# Editing a minibinder against ribosomal protein uS8

The target was small ribosomal subunit protein uS8 from Candidatus Woesebacteria.

Target sequence: MSYSNYHIGDTLIRIKNACLAGYDEVKVTNTKSVRSVLDVLKREGFVESVSGVKNEIEVKLKRKKGSLGINDIILVSTPGRRIYIANSDVKSRHGIATLILSTPKGMKSGREAIKLGLGGELIAEVT

Starting binder: SLAERIRRMRANLDAMAEFLRDERQLLLEQKREIEKMGGEEAARGQREYQRKAGVYQRYLQEYRRRERELRRLERRLAAQ

In silico complex, binder last:
């Protein structure tokens, strides 16, 4: 279980569970890969702030009109099975869900990847 | 079905190949930029380049393993 997105998967599950429980904040492991995913979530309007010291990050979830913006997070790539999508397929999958992609230019949303003309590893879908 | 699995694997493998080609191009560009640097900046750039190149090589090996598995499944489908 030493795949690059193992901490990412745990983080996304913790965020999902916090949203289901109605919490505004969640603590997650502080790694470079986790920070890159959180930065995408912040740029896409799901996360208000990311702060932390040493081994932990505290994530404040963004509310719109009194409700959290995240309804579900579906992990697509797993430690044992990485799923890649071409740039052409990013646009066709872009709809209700926000895509999180690991691209050659870093962790990006589907929106950002379309602008860059890049595909990548599909990490998750956020709705 | 086996045919559906093969189609999905081929699509995923083609997307992975696109990713690897793009990553390789960026690594080549990064190497050229390091050649313009000096001193400690160049040393830092070289270490990051070597790290990324190592990751790229591991993904390339994984791509080749998946390609062999896909070819094996394609032969099985053809034998049905």
């Amino acid at each position: 279980m030493s795949y690059s997105n193992y901490h990412i998967g745990d983080t996304l599950i913790r965020i999902k569970n916090a949203c289901l429980a109605g919490y505004d904040e969640v603590k997650v492991t502080n790694t470079k890969s986790v920070r890159s995913v959180l930065d995408v979530l912040k740029r896409e309007g799901f996360v208000e702030s990311v702060s932390g010291v040493k081994n932990e990050i505290e994530v404040k979830l963004k509310r719109k009109k009194g409700s959290l913006g995240i309804n579900d997070i579906i992990l697509v790539s797993t430690p044992g099975r990485r799923i890649y999508i071409a740039n052409s397929d990013v646009k066709s999958r872009h709809g209700i869900a926000t895509l999180i992609l690991s691209t050659p230019k870093g962790m990006k949303s589907g929106r950002e990847a379309i602008k860059l003309g890049l595909g990548g590893e599909l990490i998750a879908e956020v709705t | 079905s086996l045919a559906e699995r093969i189609r999905r694997m081929r699509a995923n493998l083609d997307a992975m190949a696109e990713f690897l080609r793009d990553e390789r191009q960026l690594l080549l560009e990064q190497k050229r930029e390091i050649e313009k640097m000096g001193g400690e900046e160049a040393a830092r750039g070289q270490r990051e380049y070597q790290r990324k190149a190592g990751v790229y090589q591991r993904y390339l090996q994984e791509y080749r393993r998946r390609e062999r598995e896909l070819r094996r499944l394609e032969r099985r489908l053809a034998a049905q």

Every structure and effect reported here was predicted by computation, not measured.

## 1. E48Q

E48Q came out behind the starting design in the prediction. E48, on the binder's second helix, had no stable contact with the target, yet with a neutral amide replacing its acid, the binder could not be placed reliably. Direct contacts did not explain the loss.

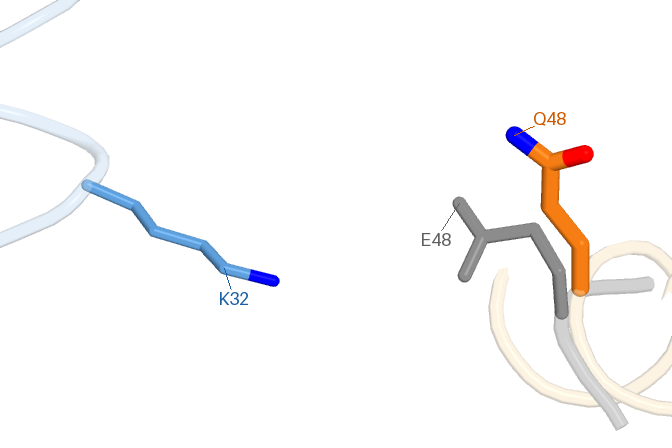
E48Q near target K32, with the old side chain in gray, the new one in orange and target residues in blue. Each close-up shows one of several predicted models, with close polar atoms joined by dashes; the text goes by what most predictions agree on, which may be fewer bonds.

## 2. E18R, E48D and R66H

Together, E18R, E48D and R66H were computed to be strongly unfavorable. Binder E18, on the first helix, had rested against target A86 and hydrogen-bonded to the backbone of N87, while binder R66, on the second, had bonded to the backbone of target R82. Arginine lacks glutamate's acceptor oxygens and histidine lacks arginine's reach, so both bonds may have suffered. With the pose uncertain, no single edit could be blamed.

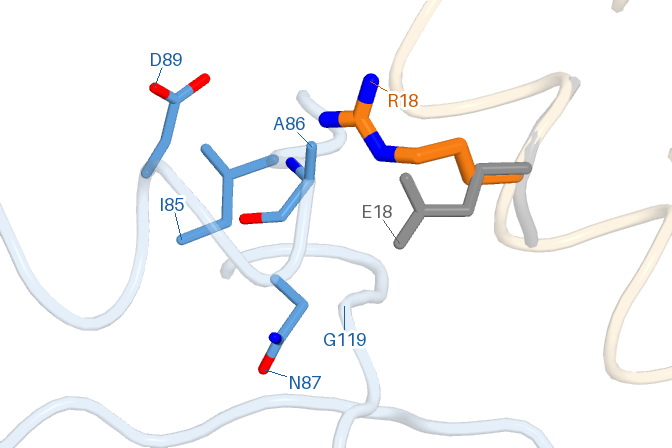
E18R laid onto the earlier design's pose, with target I85, A86, N87, D89 and G119.

## 3. A15G

A15G left the prediction essentially unchanged, and the starting design remained the running best. The alanine had nestled against target Y84, I85 and A86, which glycine only grazed. Its methyl group apparently fitted there without contributing much.

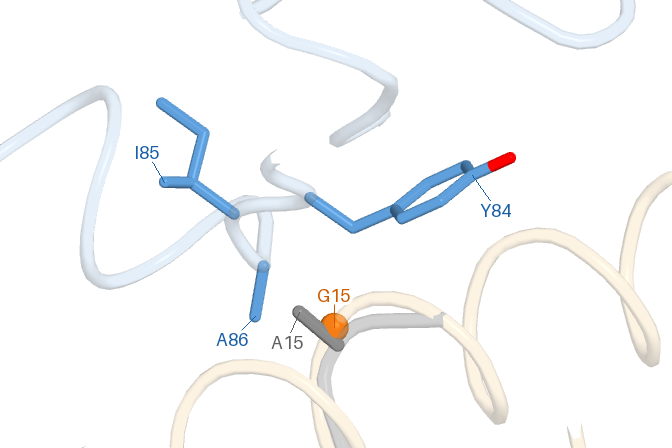
A15G beside target Y84, I85 and A86.

## 4. E23R, L26I and E48W

The candidate carrying E23R, L26I and E48W fell far behind in the prediction. On the first helix, E23 had brushed target P104, and L26 had lain against P104 and K105. No dependable pose emerged. A positive charge near that target lysine, a β-branched residue in the helix or the loss of the acid at binder position 48 could each have contributed.

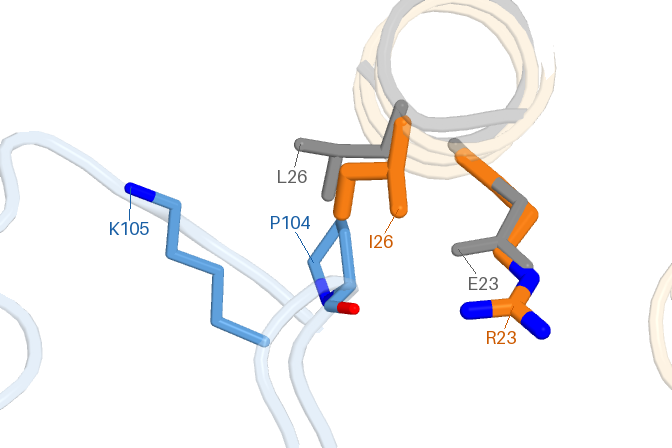
E23R and L26I laid onto the earlier design's pose, with target P104 and K105.

## 5. E18F

On its own, E18F was computed to be highly unfavorable. Glutamate had met target A86 and the N87 backbone, whereas the phenylalanine variant had no trustworthy placement. A large ring unable to accept that hydrogen bond was probably a poor match for this polar spot.

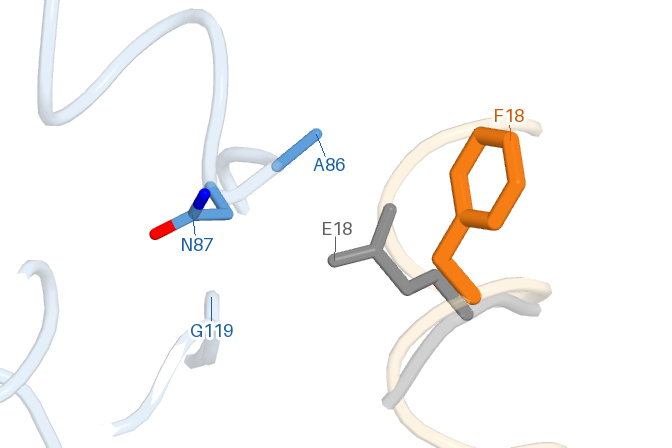
E18F with target A86, N87 and G119.

## 6. E48I

With E48I, the candidate came out behind in the prediction. Neither side chain made lasting contact with the target. Like glutamine, isoleucine removed a negative charge, hinting at a longer-range electrostatic role, though the contacts could not establish one.

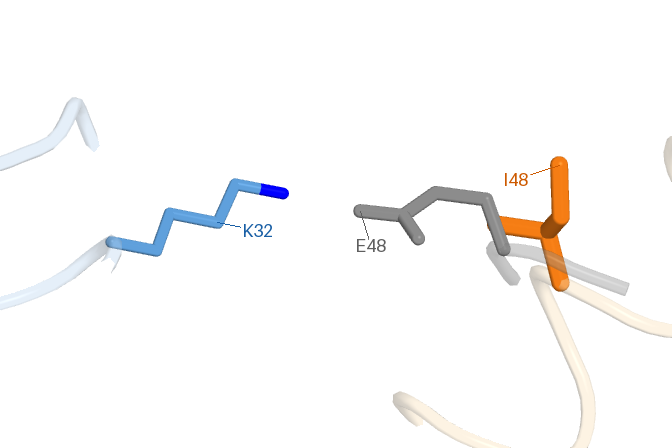
E48I in the vicinity of target K32.

## 7. N12W, D22S and Y59E

N12W, D22S and Y59E were jointly computed to be very unfavorable, and the pose became uncertain. Binder N12 had hydrogen-bonded to the backbone of target R82 and Y84, D22 had leaned on target P104 and L118, and Y59 had skimmed target R82 and Y84. Bulky tryptophan could hardly reproduce a small amide's bonding, making it a plausible but unisolated cause.

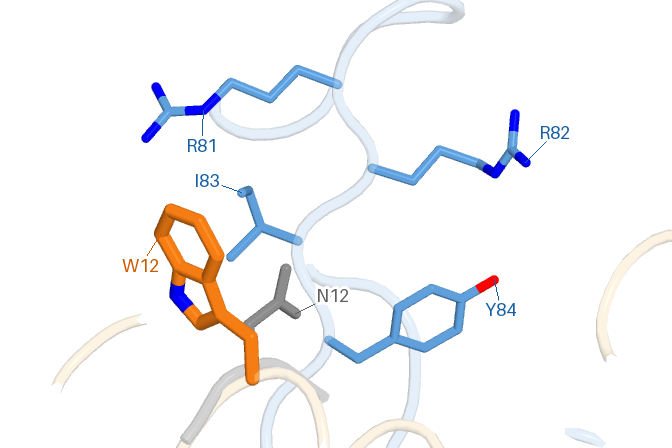
N12W with target R81, R82, I83 and Y84.

## 8. A11K

A11K came out ahead in the prediction and became the running best. Alanine at this first-helix position had made no persistent contact, but lysine formed a salt bridge with D89 on a target helix. Its length and positive charge likely extended the interface to a previously unused acid.

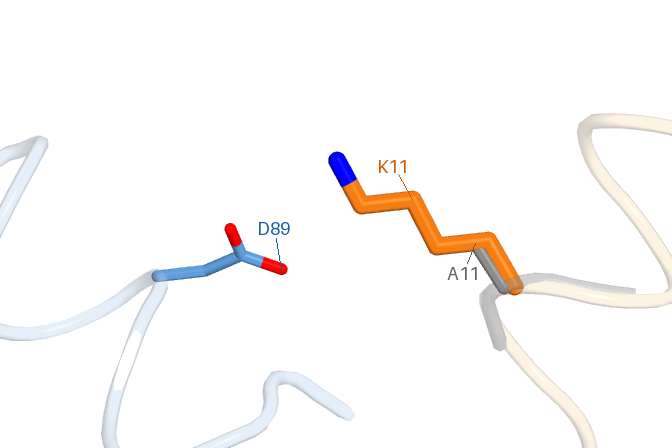
A11K and target D89.

## 9. E18H, F19M and Y59N

The combination of E18H, F19M and Y59N finished about level with the running best and was not kept. H18 lost the glutamate's contacts, and N59 lost the tyrosine's faint touch on target Y84. M19 retained target Y84 and P104, exchanging T103 for G120. Binder N12 also gained packing against target Y84, and binder E23 against P104. The E18 hydrogen bond was thus dispensable here, perhaps because other contacts compensated.

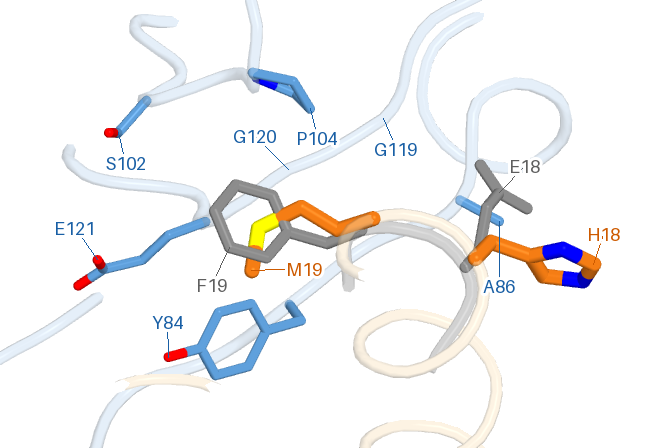
F19M and E18H with target Y84, A86, S102, P104, G119, G120 and E121.

## 10. L73A

L73A made no appreciable difference to the prediction and was set aside. This second-helix position did not engage the target as either leucine or alanine, consistent with its indifference to trimming.

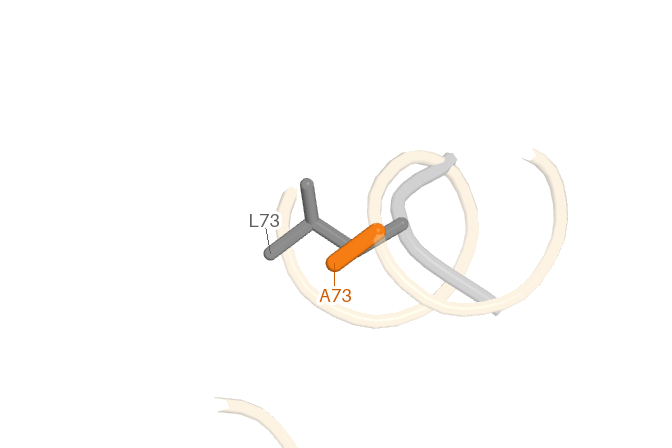
L73A, with no target residue close enough to be drawn.

## 11. L26Y

L26Y was computed to be unfavorable. Tyrosine lay against target P104 and K105 just as leucine had, so the contacts offered no clear explanation. The larger, flatter side chain may simply have fitted this loop less well.

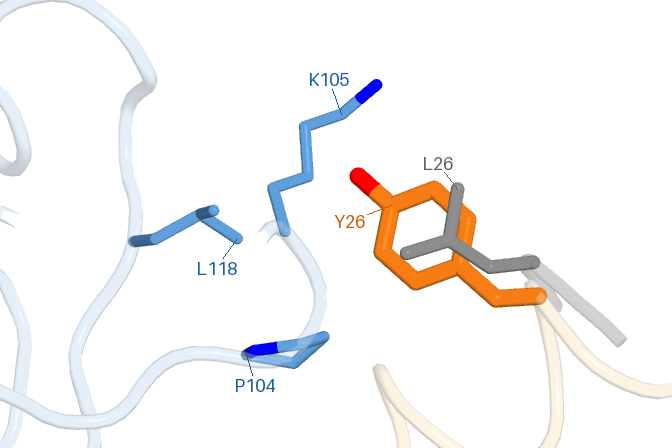
L26Y with target P104, K105 and L118.

## 12. Y59H

Y59H came out far ahead in the prediction and joined K11 in the running best. Histidine, like tyrosine, made only glancing contact with target Y84. Elsewhere, binder F19 gained packing against target G120, and binder E23 against P104. The smaller ring may have let the first helix settle better, although similar contacts had appeared in candidate 9 without a net gain.

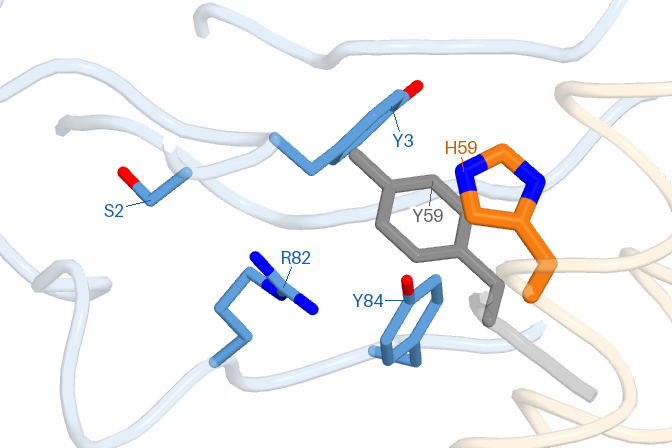
Y59H with target S2, Y3, R82 and Y84.

## 13. F19Y, L26N and H59Y

F19Y, L26N and the reversal H59Y put the candidate behind in the prediction. The binder adopted a different pose, with none of these positions holding on to the target. F19 had covered target Y84, T103, P104 and G120, and L26 had covered P104 and K105. Added polarity may have disrupted that packing, but undoing the favorable histidine edit could itself have explained the setback.

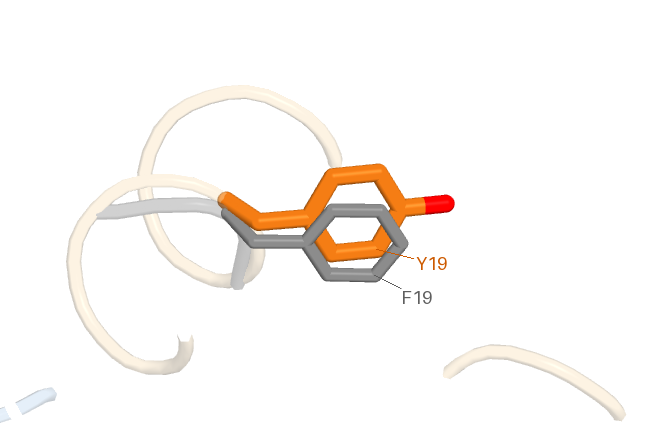
F19Y with the old binder laid onto the new pose and no target residue near enough to be drawn.

## 14. E23F, Q30M and R66M

As a set, E23F, Q30M and R66M were computed to be favorable, and all entered the running best. F23 packed against target P104 as glutamate had, offering a ring well suited to proline. Position 30 stayed out of contact. M66 only brushed target R82, giving up arginine's backbone hydrogen bond but also its probable repulsion with that residue.

Meanwhile, binder K52 bonded to the target's P104 backbone, and binder H59 both packed against and hydrogen-bonded to target Y84. The credit could not be divided among the edits.

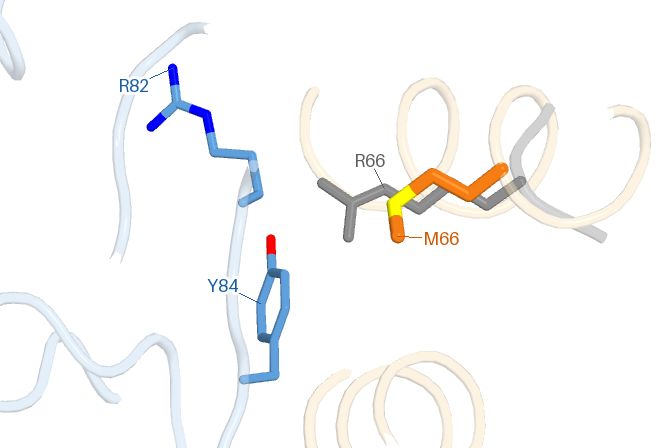
R66M with target R82 and Y84.

## 15. F23M, L26D and H59L

The prediction placed the candidate with F23M, L26D and H59L far behind. M23 kept the contact with target P104, while D26 left it for packing and a salt bridge with K105. L59 lost the hydrogen bond to target Y84 and scarcely reached it.

Binder E29 also paired with target K105 and binder D22 gained target P104, but binder E62 lost its packing against target R82. The new ion pairs, probably exposed to water, apparently could not offset the losses.

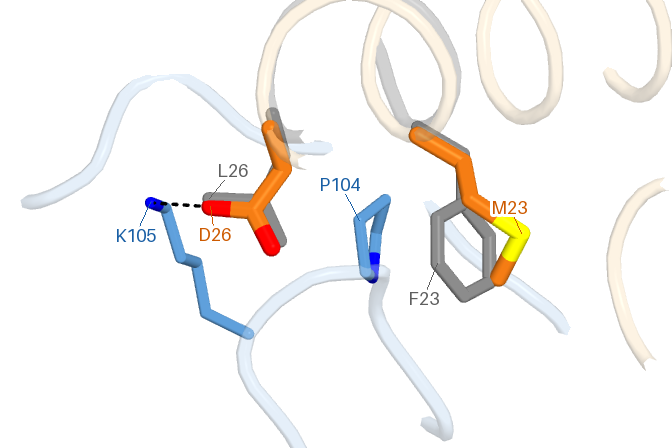
L26D and F23M with target P104 and K105.

## 16. M16R

M16R was computed to be unfavorable. Arginine preserved methionine's packing against target Y84 and added a hydrogen bond to the R82 backbone. However, binder A15 lost target A86, binder F19 lost target G120, and binder K52 lost its bond to the P104 backbone. Accommodating the longer, charged residue may have shifted the binder.

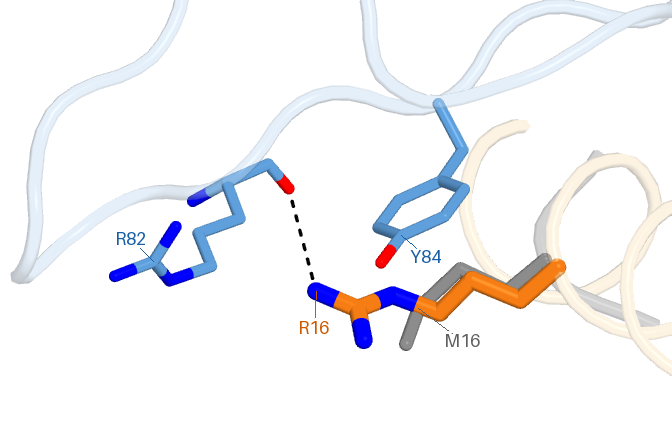
M16R with target R82 and Y84.

## 17. F23Y

F23Y came out roughly even in the prediction and was not adopted. Either ring rested against target P104, and binder N12 picked up packing against target I83. The added hydroxyl seemed tolerated but offered no evident advantage.

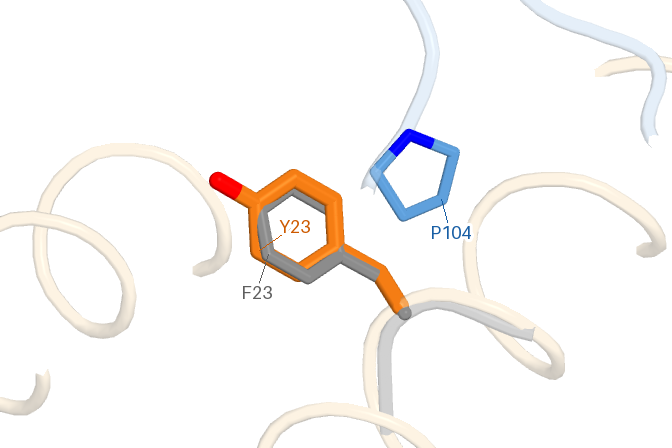
F23Y beside target P104.

## What the target wants from a binder

Candidate 14 was the best overall, carrying A11K, E23F, Q30M, Y59H and R66M. It came out far ahead of the start, with a confidently predicted interface.

Final binder: SLAERIRRMRKNLDAMAEFLRDFRQLLLEMKREIEKMGGEEAARGQREYQRKAGVYQRHLQEYRRMERELRRLERRLAAQ

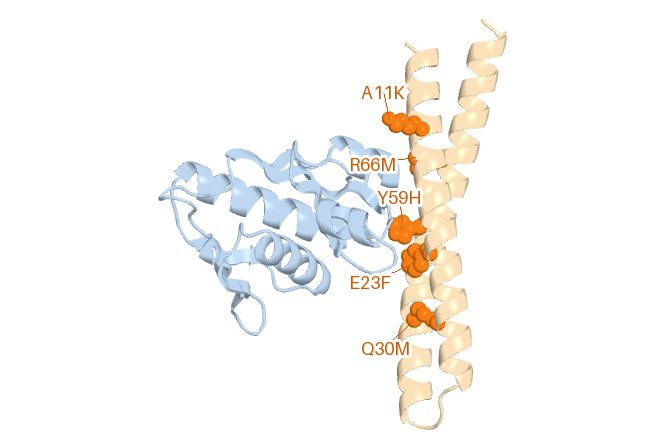
The final complex, with the target in pale blue, the binder in pale orange and side chains that differ from the start as orange spheres.

The predictions favored a first helix presenting largely nonpolar side chains to the target's Y84 strand and P104 loop. Binder A15 and M16 met Y84, F19 spanned both regions, and F23 and L26 covered P104. Glycine was tolerated at 15, tyrosine at 23 and, alongside other edits, methionine at 19.

Polar binder residues framed this core: a lysine at 11 for target D89, a small amide at 12 for the R82 and Y84 backbone, and an acid at 18 for the N87 backbone, though that bond could be spared in one combination. Binder D22 rested against target L118. On the second helix, histidine at 59, beside target Y84, gave the largest single-edit gain. Binder K52 bonded to the P104 backbone and binder E62 packed against R82, while an uncharged residue at 66 belonged to a favorable set.

The predictions argued against phenylalanine at binder position 18, tyrosine at 26, arginine at 16 and replacing E48, despite its lack of stable contact. New hydrogen bonds and salt bridges were not enough in candidates that gave up existing contacts around target Y84 and P104.